Mutating a minibinder against a Nocardioides NTF2 family protein

The starting design was a 64-residue minibinder set against a nuclear transport factor 2 (NTF2) family protein from Nocardioides.

Target: MAKSVAERHEIVERYLGLVASGTAAQIMELYAAEPTLEDPVGSAPRVGRAAVEEFYESIQDLETETTLREFHGSGDNAAAFAFDVVTKTGDLSVAVSAIEVMEFDDAGKITHMRAYWHADTDMTMS

Starting binder: MRYIIITLNPDATNVQPDSPMLRKMVEFLRDHPDDLSDKEIKALVRLLYVYFNGVVVEVKEEEE

Folding the sequences together gives this model.
Amino acid sequence: MAKSVAERHEIVERYLGLVASGTAAQIMELYAAEPTLEDPVGSAPRVGRAAVEEFYESIQDLETETTLREFHGSGDNAAAFAFDVVTKTGDLSVAVSAIEVMEFDDAGKITHMRAYWHADTDMTMS
Amino acid sequence: MRYIIITLNPDATNVQPDSPMLRKMVEFLRDHPDDLSDKEIKALVRLLYVYFNGVVVEVKEEEE
Repeated sequence: MAKSVAERHEIVERYLGLVASGTAAQIMELYAAEPTLEDPVGSAPRVGRAAVEEFYESIQDLETETTLREFHGSGDNAAAFAFDVVTKTGDLSVAVSAIEVMEFDDAGKITHMRAYWHADTDMTMS
Repeated sequence: MRYIIITLNPDATNVQPDSPMLRKMVEFLRDHPDDLSDKEIKALVRLLYVYFNGVVVEVKEEEE
């Protein structure tokens, strides 16, 4: 049975919490067996668990805050949401504001993740 | 004295090849290597790698 919109919302909230303070291994527990990740859309996709895990391993040591701004579930298997990720280090902050689309399997595992943002308009460094 | 080597993978960087933000981050690292802590350099290197696909940054030190 597909997960409800409310259940998908909870999965997205857990995902963002893990991006902020979790490990790549914990994030990968949310992903299906054959996932894809495009971040941002237009870049080379990461295909398979190893390639997707490498993305999250690259950021797991960073001091990061995430904010869910808006969430919409669609159909039986999808969600789109707006969020912010702020990475802080010393006196520097790097912020990305993005829209992300996820597809889920019936067990609620993420099968496809696509993030929409552009560095020239949606990333700031301060 | 530290210096920073930045390598762009042509196959991976062509998605956002002329990004002003990429340039700003690269120039910040290149122009201020002694003003940044090791933690700040690591964070910027990781963000360049993950957000700009195929930007590889190597930090080297010369003993003085």

The binder sat on the target mainly through two helices. From the first, Met21, Met25 and Phe28 covered target Met123 to Met125 and Leu92. From the second, Leu47 met target Leu62, Thr87 and Val94, Val50 met Phe55 and Ile59, and Tyr51 met Val96, Trp117 and Met123. All structures and binding effects here were computed, and none was tested experimentally.

1. K39Y/Y49L weakened predicted binding relative to the start. Binder Lys39 had only grazed the target, while Tyr49 had rested against target Ser58 and hydrogen-bonded to Glu54. Leucine cannot make that bond, but the complex was not modeled reliably enough to identify the cause.

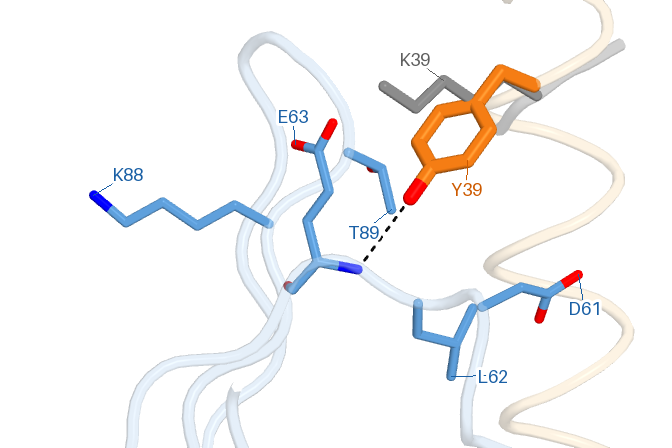
K39Y near target Glu63 and Thr89, with the old side chain gray, the new one orange and target residues blue. Throughout, dashed lines are the polar contacts of just the one model drawn; a bond that most other predictions lack is treated as absent in the text.

2. F28Y/Y49E left predicted binding about the same. Binder Phe28, which had touched target Leu92 and Met125, gained a hydroxyl, and an acid replaced Tyr49 near target Glu54. The binder's placement was uncertain, making this weak evidence of tolerance. The start remained the best design so far.

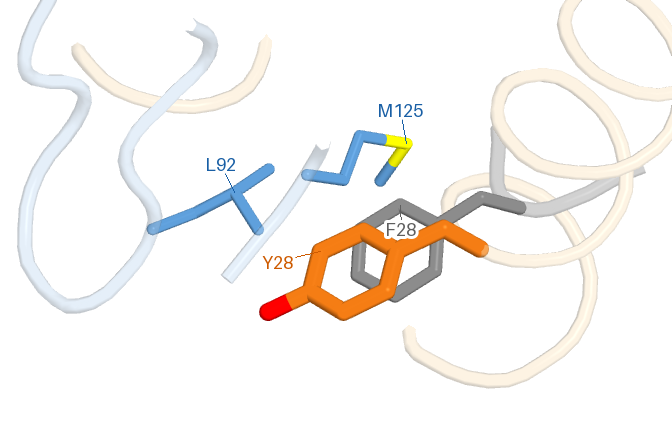
F28Y with target Leu92 and Met125.

3. With P20K/A43D, predicted binding was stronger, and both mutations were kept. Binder Ala43 had simply touched target Thr89, whereas Asp43 hydrogen-bonded to it and reached Leu62. Lys20 has the backbone NH that proline lacks, and its backbone bonded to target Asp120. Either gain could have outweighed binder Lys24 losing target Met125.

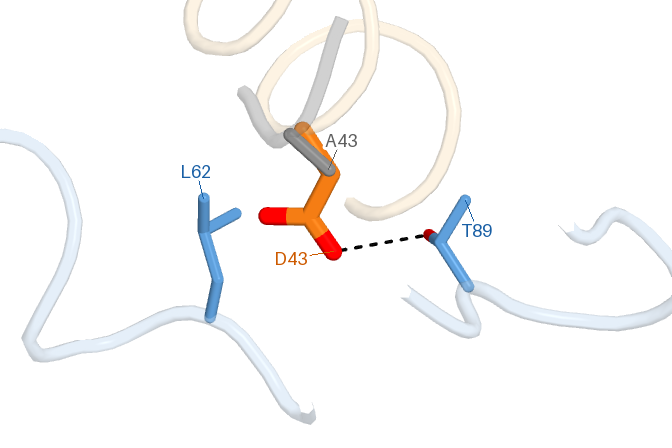
A43D with target Leu62 and Thr89.

4. S19N/M21Q gave weaker predicted binding than design 3. Binder Asn19 preserved serine's hydrogen bond to target Asp120. Met21 had spread across target Ala119, Met123 and Thr124, but Gln21 retained only Met123, bonding to its backbone. Nearby bonds to target Ala119 and Asp120 also disappeared, suggesting that this patch suits a greasy side chain better.

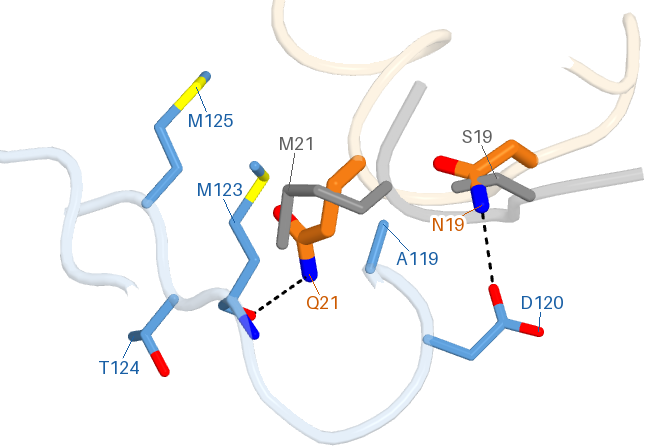
S19N/M21Q with target Ala119, Asp120, Met123 and Thr124.

5. Predicted binding was far weaker for L44G/L47F. Binder Leu44 had leaned on target Leu92, and Leu47 had nestled among Leu62, Thr87 and Val94. Glycine removes a side chain and tends to destabilize helices, while phenylalanine adds a rigid ring. No dependable arrangement emerged to show which mattered.

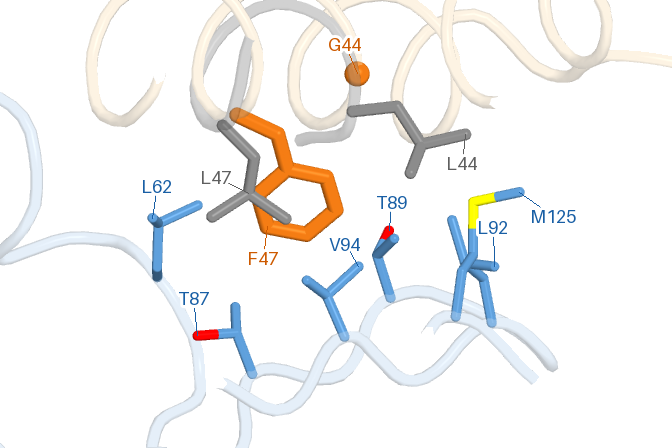
L44G/L47F with target Leu62, Thr87, Leu92 and Val94.

6. D43H/L47I made predicted binding weaker. Binder His43 touched more of the target than aspartate had, hydrogen-bonding to Thr87 as well as Thr89. Ile47 kept target Val94 but traded Leu62 and Thr87 for Met123. Branching closer to the backbone may have fitted this spot poorly, and histidine's extra contacts did not rescue the pair.

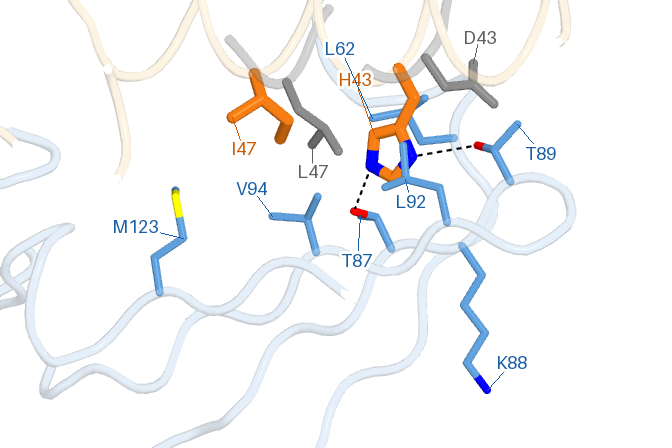
D43H/L47I with target Leu62, Thr87, Thr89, Val94 and Met123.

7. For F28Y/L47Q, predicted binding was much weaker, and the binding geometry was unresolved. F28Y had appeared in the roughly neutral, though uncertain, design 2, so suspicion fell on binder Gln47. Its amide would be costly to bury beside target Leu62 and Val94.

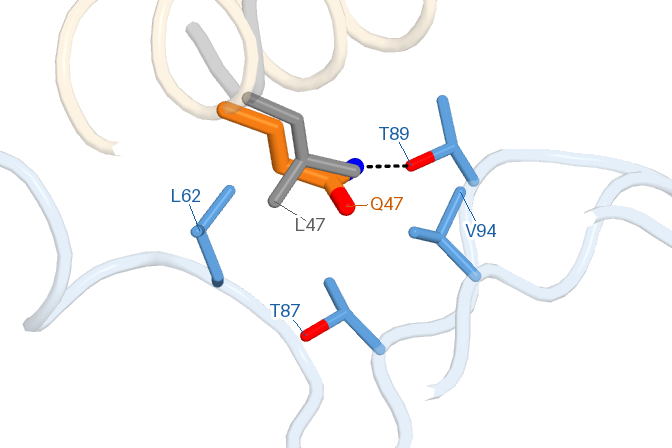
L47Q with target Leu62, Thr87 and Val94.

8. R46N/V50R also weakened predicted binding. Binder Asn46 bonded to the backbone of target Ser58 but lost arginine's contact with Leu62. Arg50 kept valine's contact with target Ile59 and exchanged Ser58 for Phe55, putting a charged residue against a hydrophobic patch. Either change could have been costly, and design 3 stayed the best design so far.

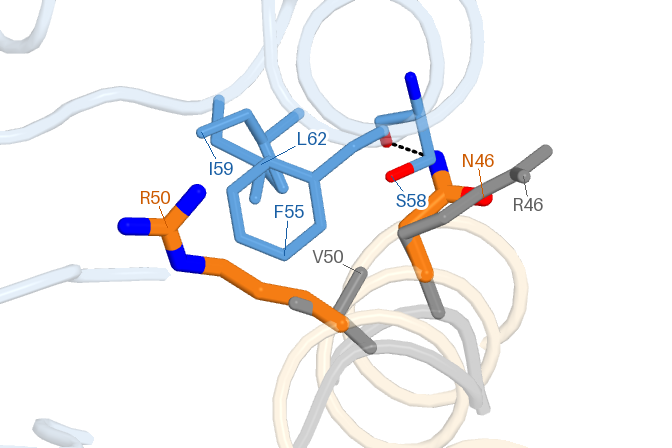
R46N/V50R with target Phe55, Ser58, Ile59 and Leu62.

9. E40Q/V57K strengthened predicted binding, and both were carried forward. Binder Glu40 had bonded to the backbone of target Asp91, whereas Gln40 bonded to its side chain and to the Thr89 backbone. An amide can donate hydrogen bonds and avoids repelling the aspartate, which plausibly helped. Binder position 57 had no lasting target contact before or after, though an indirect effect remained possible.

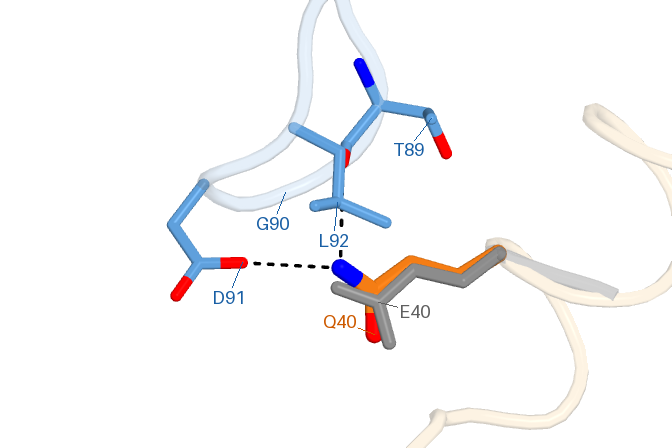
E40Q with target Thr89, Gly90 and Asp91.

10. Q16N/Y51R scarcely changed predicted binding, so design 9 stood. Binder Asn16 lost glutamine's contact with target His118 and its bond to the Ala119 backbone. Arg51 held on to target Trp117 and Met123 but not Val96. Its long, flat-ended side chain may partly substitute for a ring.

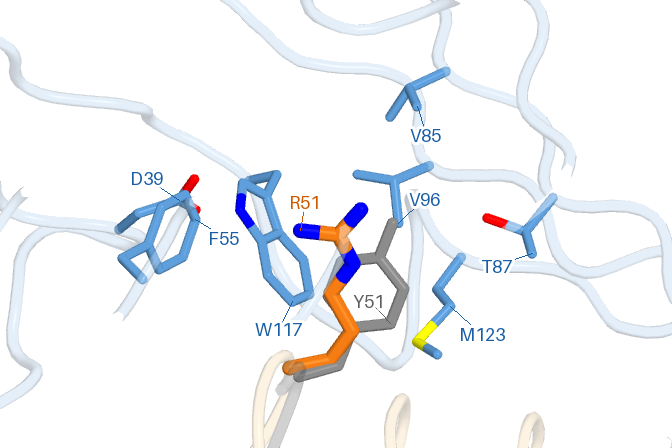
Y51R with target Val96, Trp117 and Met123.

11. Q16N/L47W produced far weaker predicted binding. Binder Asn16 again lost its contacts, but design 10 had tolerated that, pointing to Trp47. The indole touched target Thr87, Thr89 and Val94 while losing Leu62, and was probably too bulky to sit as leucine had.

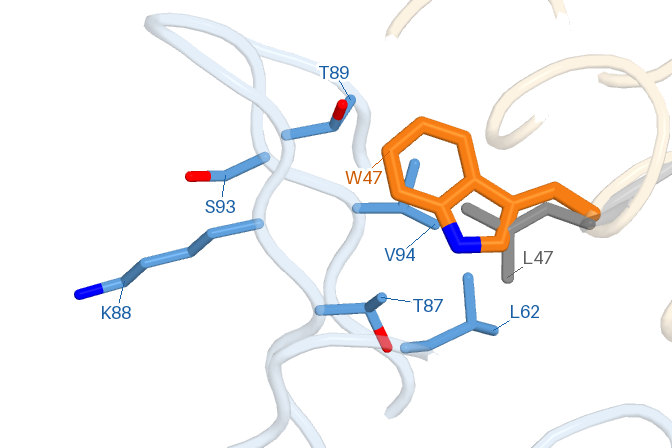
L47W with target Leu62, Thr87, Thr89 and Val94.

12. With F28D/L47H, predicted binding weakened sharply. A charge replaced the binder's ring beside target Leu92 and Met125, and a polar ring replaced the leucine beside Leu62 and Val94. Both plausibly spoiled hydrophobic contacts, although the model could not place the binder with any certainty.

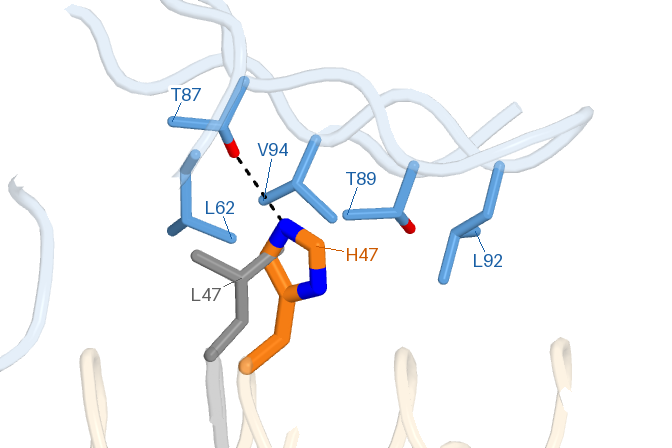
L47H with target Leu62, Thr87 and Val94.

13. K39E/Q40N left predicted binding much weaker, with no trustworthy complex to inspect. Binder Lys39 had only brushed target Thr89, while Gln40 had bonded to Thr89 and Asp91. Asparagine may have been too short for those bonds, or the new acid may have been unwelcome near that acidic loop.

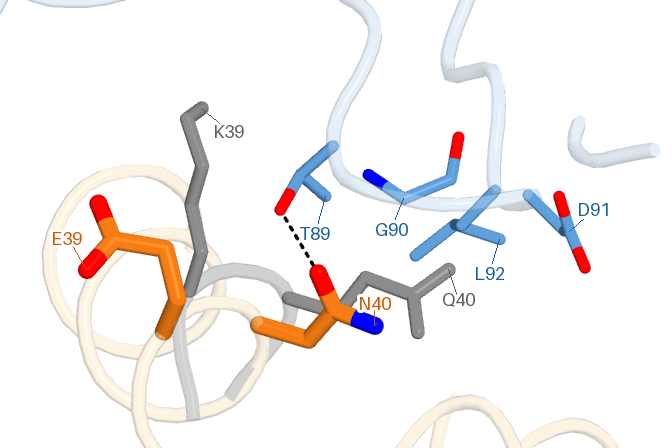
K39E/Q40N with target Thr89, Gly90 and Asp91.

14. Predicted binding was weaker with M25Y/R46W. Binder Tyr25 kept methionine's contact with target Met125 and added Val94, while Trp46 retained arginine's contacts with Ser58 and Leu62. Elsewhere, binder Met21 lost target Thr124 and Asp43 lost Leu62. The rings may have displaced other residues, but the contacts gave no clear explanation.

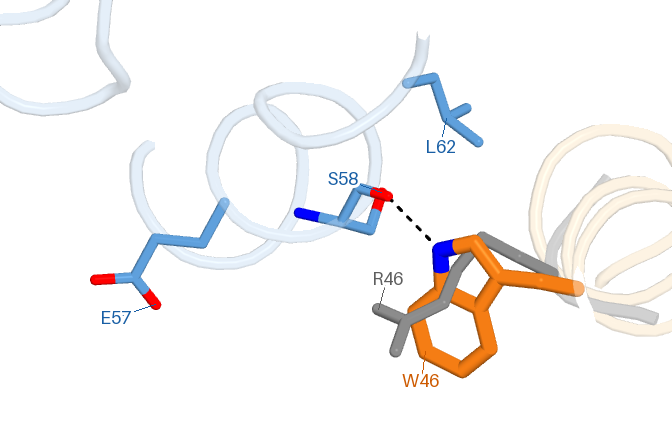
R46W with target Ser58 and Leu62.

15. D43R/Y51F greatly weakened predicted binding. A long cation replaced the binder aspartate bonded to target Thr89, and Tyr51 lost its hydroxyl near target Trp117. Position 51 had accepted arginine in design 10, making Arg43 a reasonable suspect, but the pose was too uncertain to clear phenylalanine.

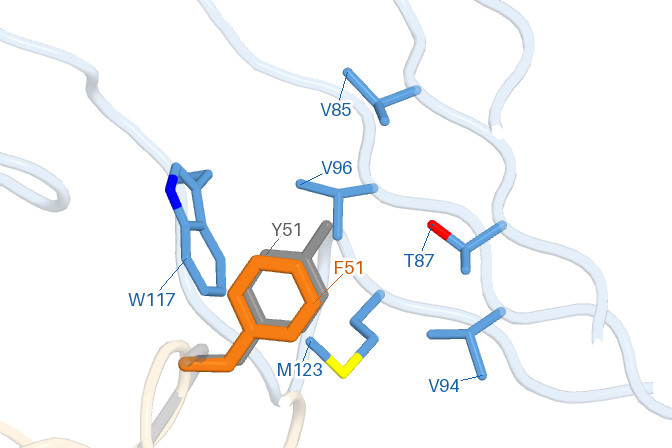
Y51F with target Val96, Trp117 and Met123.

16. V15P/R46T gave stronger predicted binding than design 9, and both were kept. Binder Val15 had skimmed target Ser43, whereas Pro15 settled against Gly42 and Ser43, perhaps stiffening its own loop. Thr46 kept target Leu62 but gave up Ser58, and binder Val50 shifted from target Ser58 to Phe55. The two mutations' contributions could not be separated.

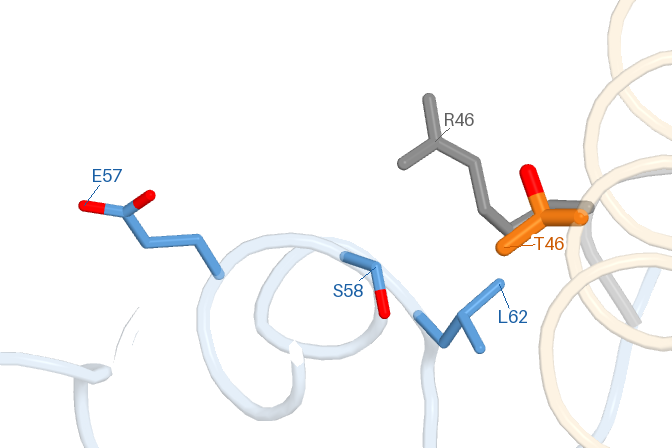
R46T with target Ser58 and Leu62.

Design 16 was the best overall, carrying V15P/P20K/E40Q/A43D/R46T/V57K. Its interface was modeled with confidence, and its predicted binding was far stronger than the start's.

Final binder: MRYIIITLNPDATNPQPDSKMLRKMVEFLRDHPDDLSDKQIKDLVTLLYVYFNGVVKEVKEEEE

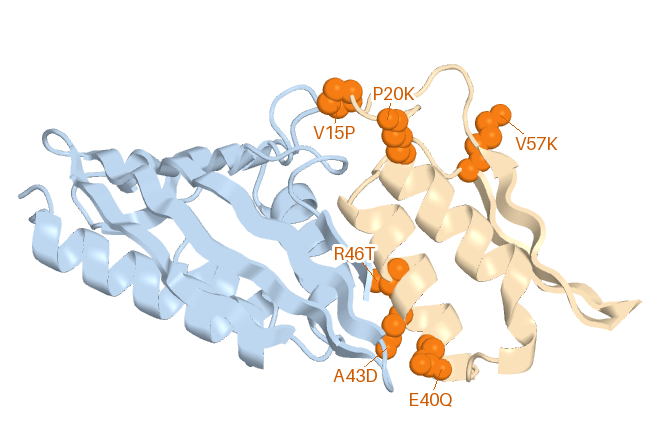
The final complex, with the target pale blue, the binder pale orange and side chains that differ from the start as orange spheres.

For this target, the predictions favor a hydrophobic center edged with well-fitted hydrogen bonds, though paired mutations make each assignment an inference. The clearest preference is binder Leu47 against target Leu62, Thr87 and Val94, since every design with an aromatic, polar or differently branched replacement had weaker predicted binding. Around it, the models favor nonpolar Met21, Met25 and Phe28 over target Met123 to Met125 and Leu92, and Val50 against target Phe55 and Ile59. Binder Tyr51 and Phe52 complete that surface, with some apparent latitude at 51.

At the edges, the predictions favor the binder's neutral Gln40 beside target Asp91, compact Asp43 bonded to Thr89, a free backbone NH at 20 for Asp120, Pro15 against Gly42 and Ser43, and Thr46 beside Leu62. They argue against adding charge or polarity at binder 21, 28 and 50, enlarging 43 or shortening 40. Extra contacts alone, as with binder His43 and Tyr25, did not ensure stronger predicted binding.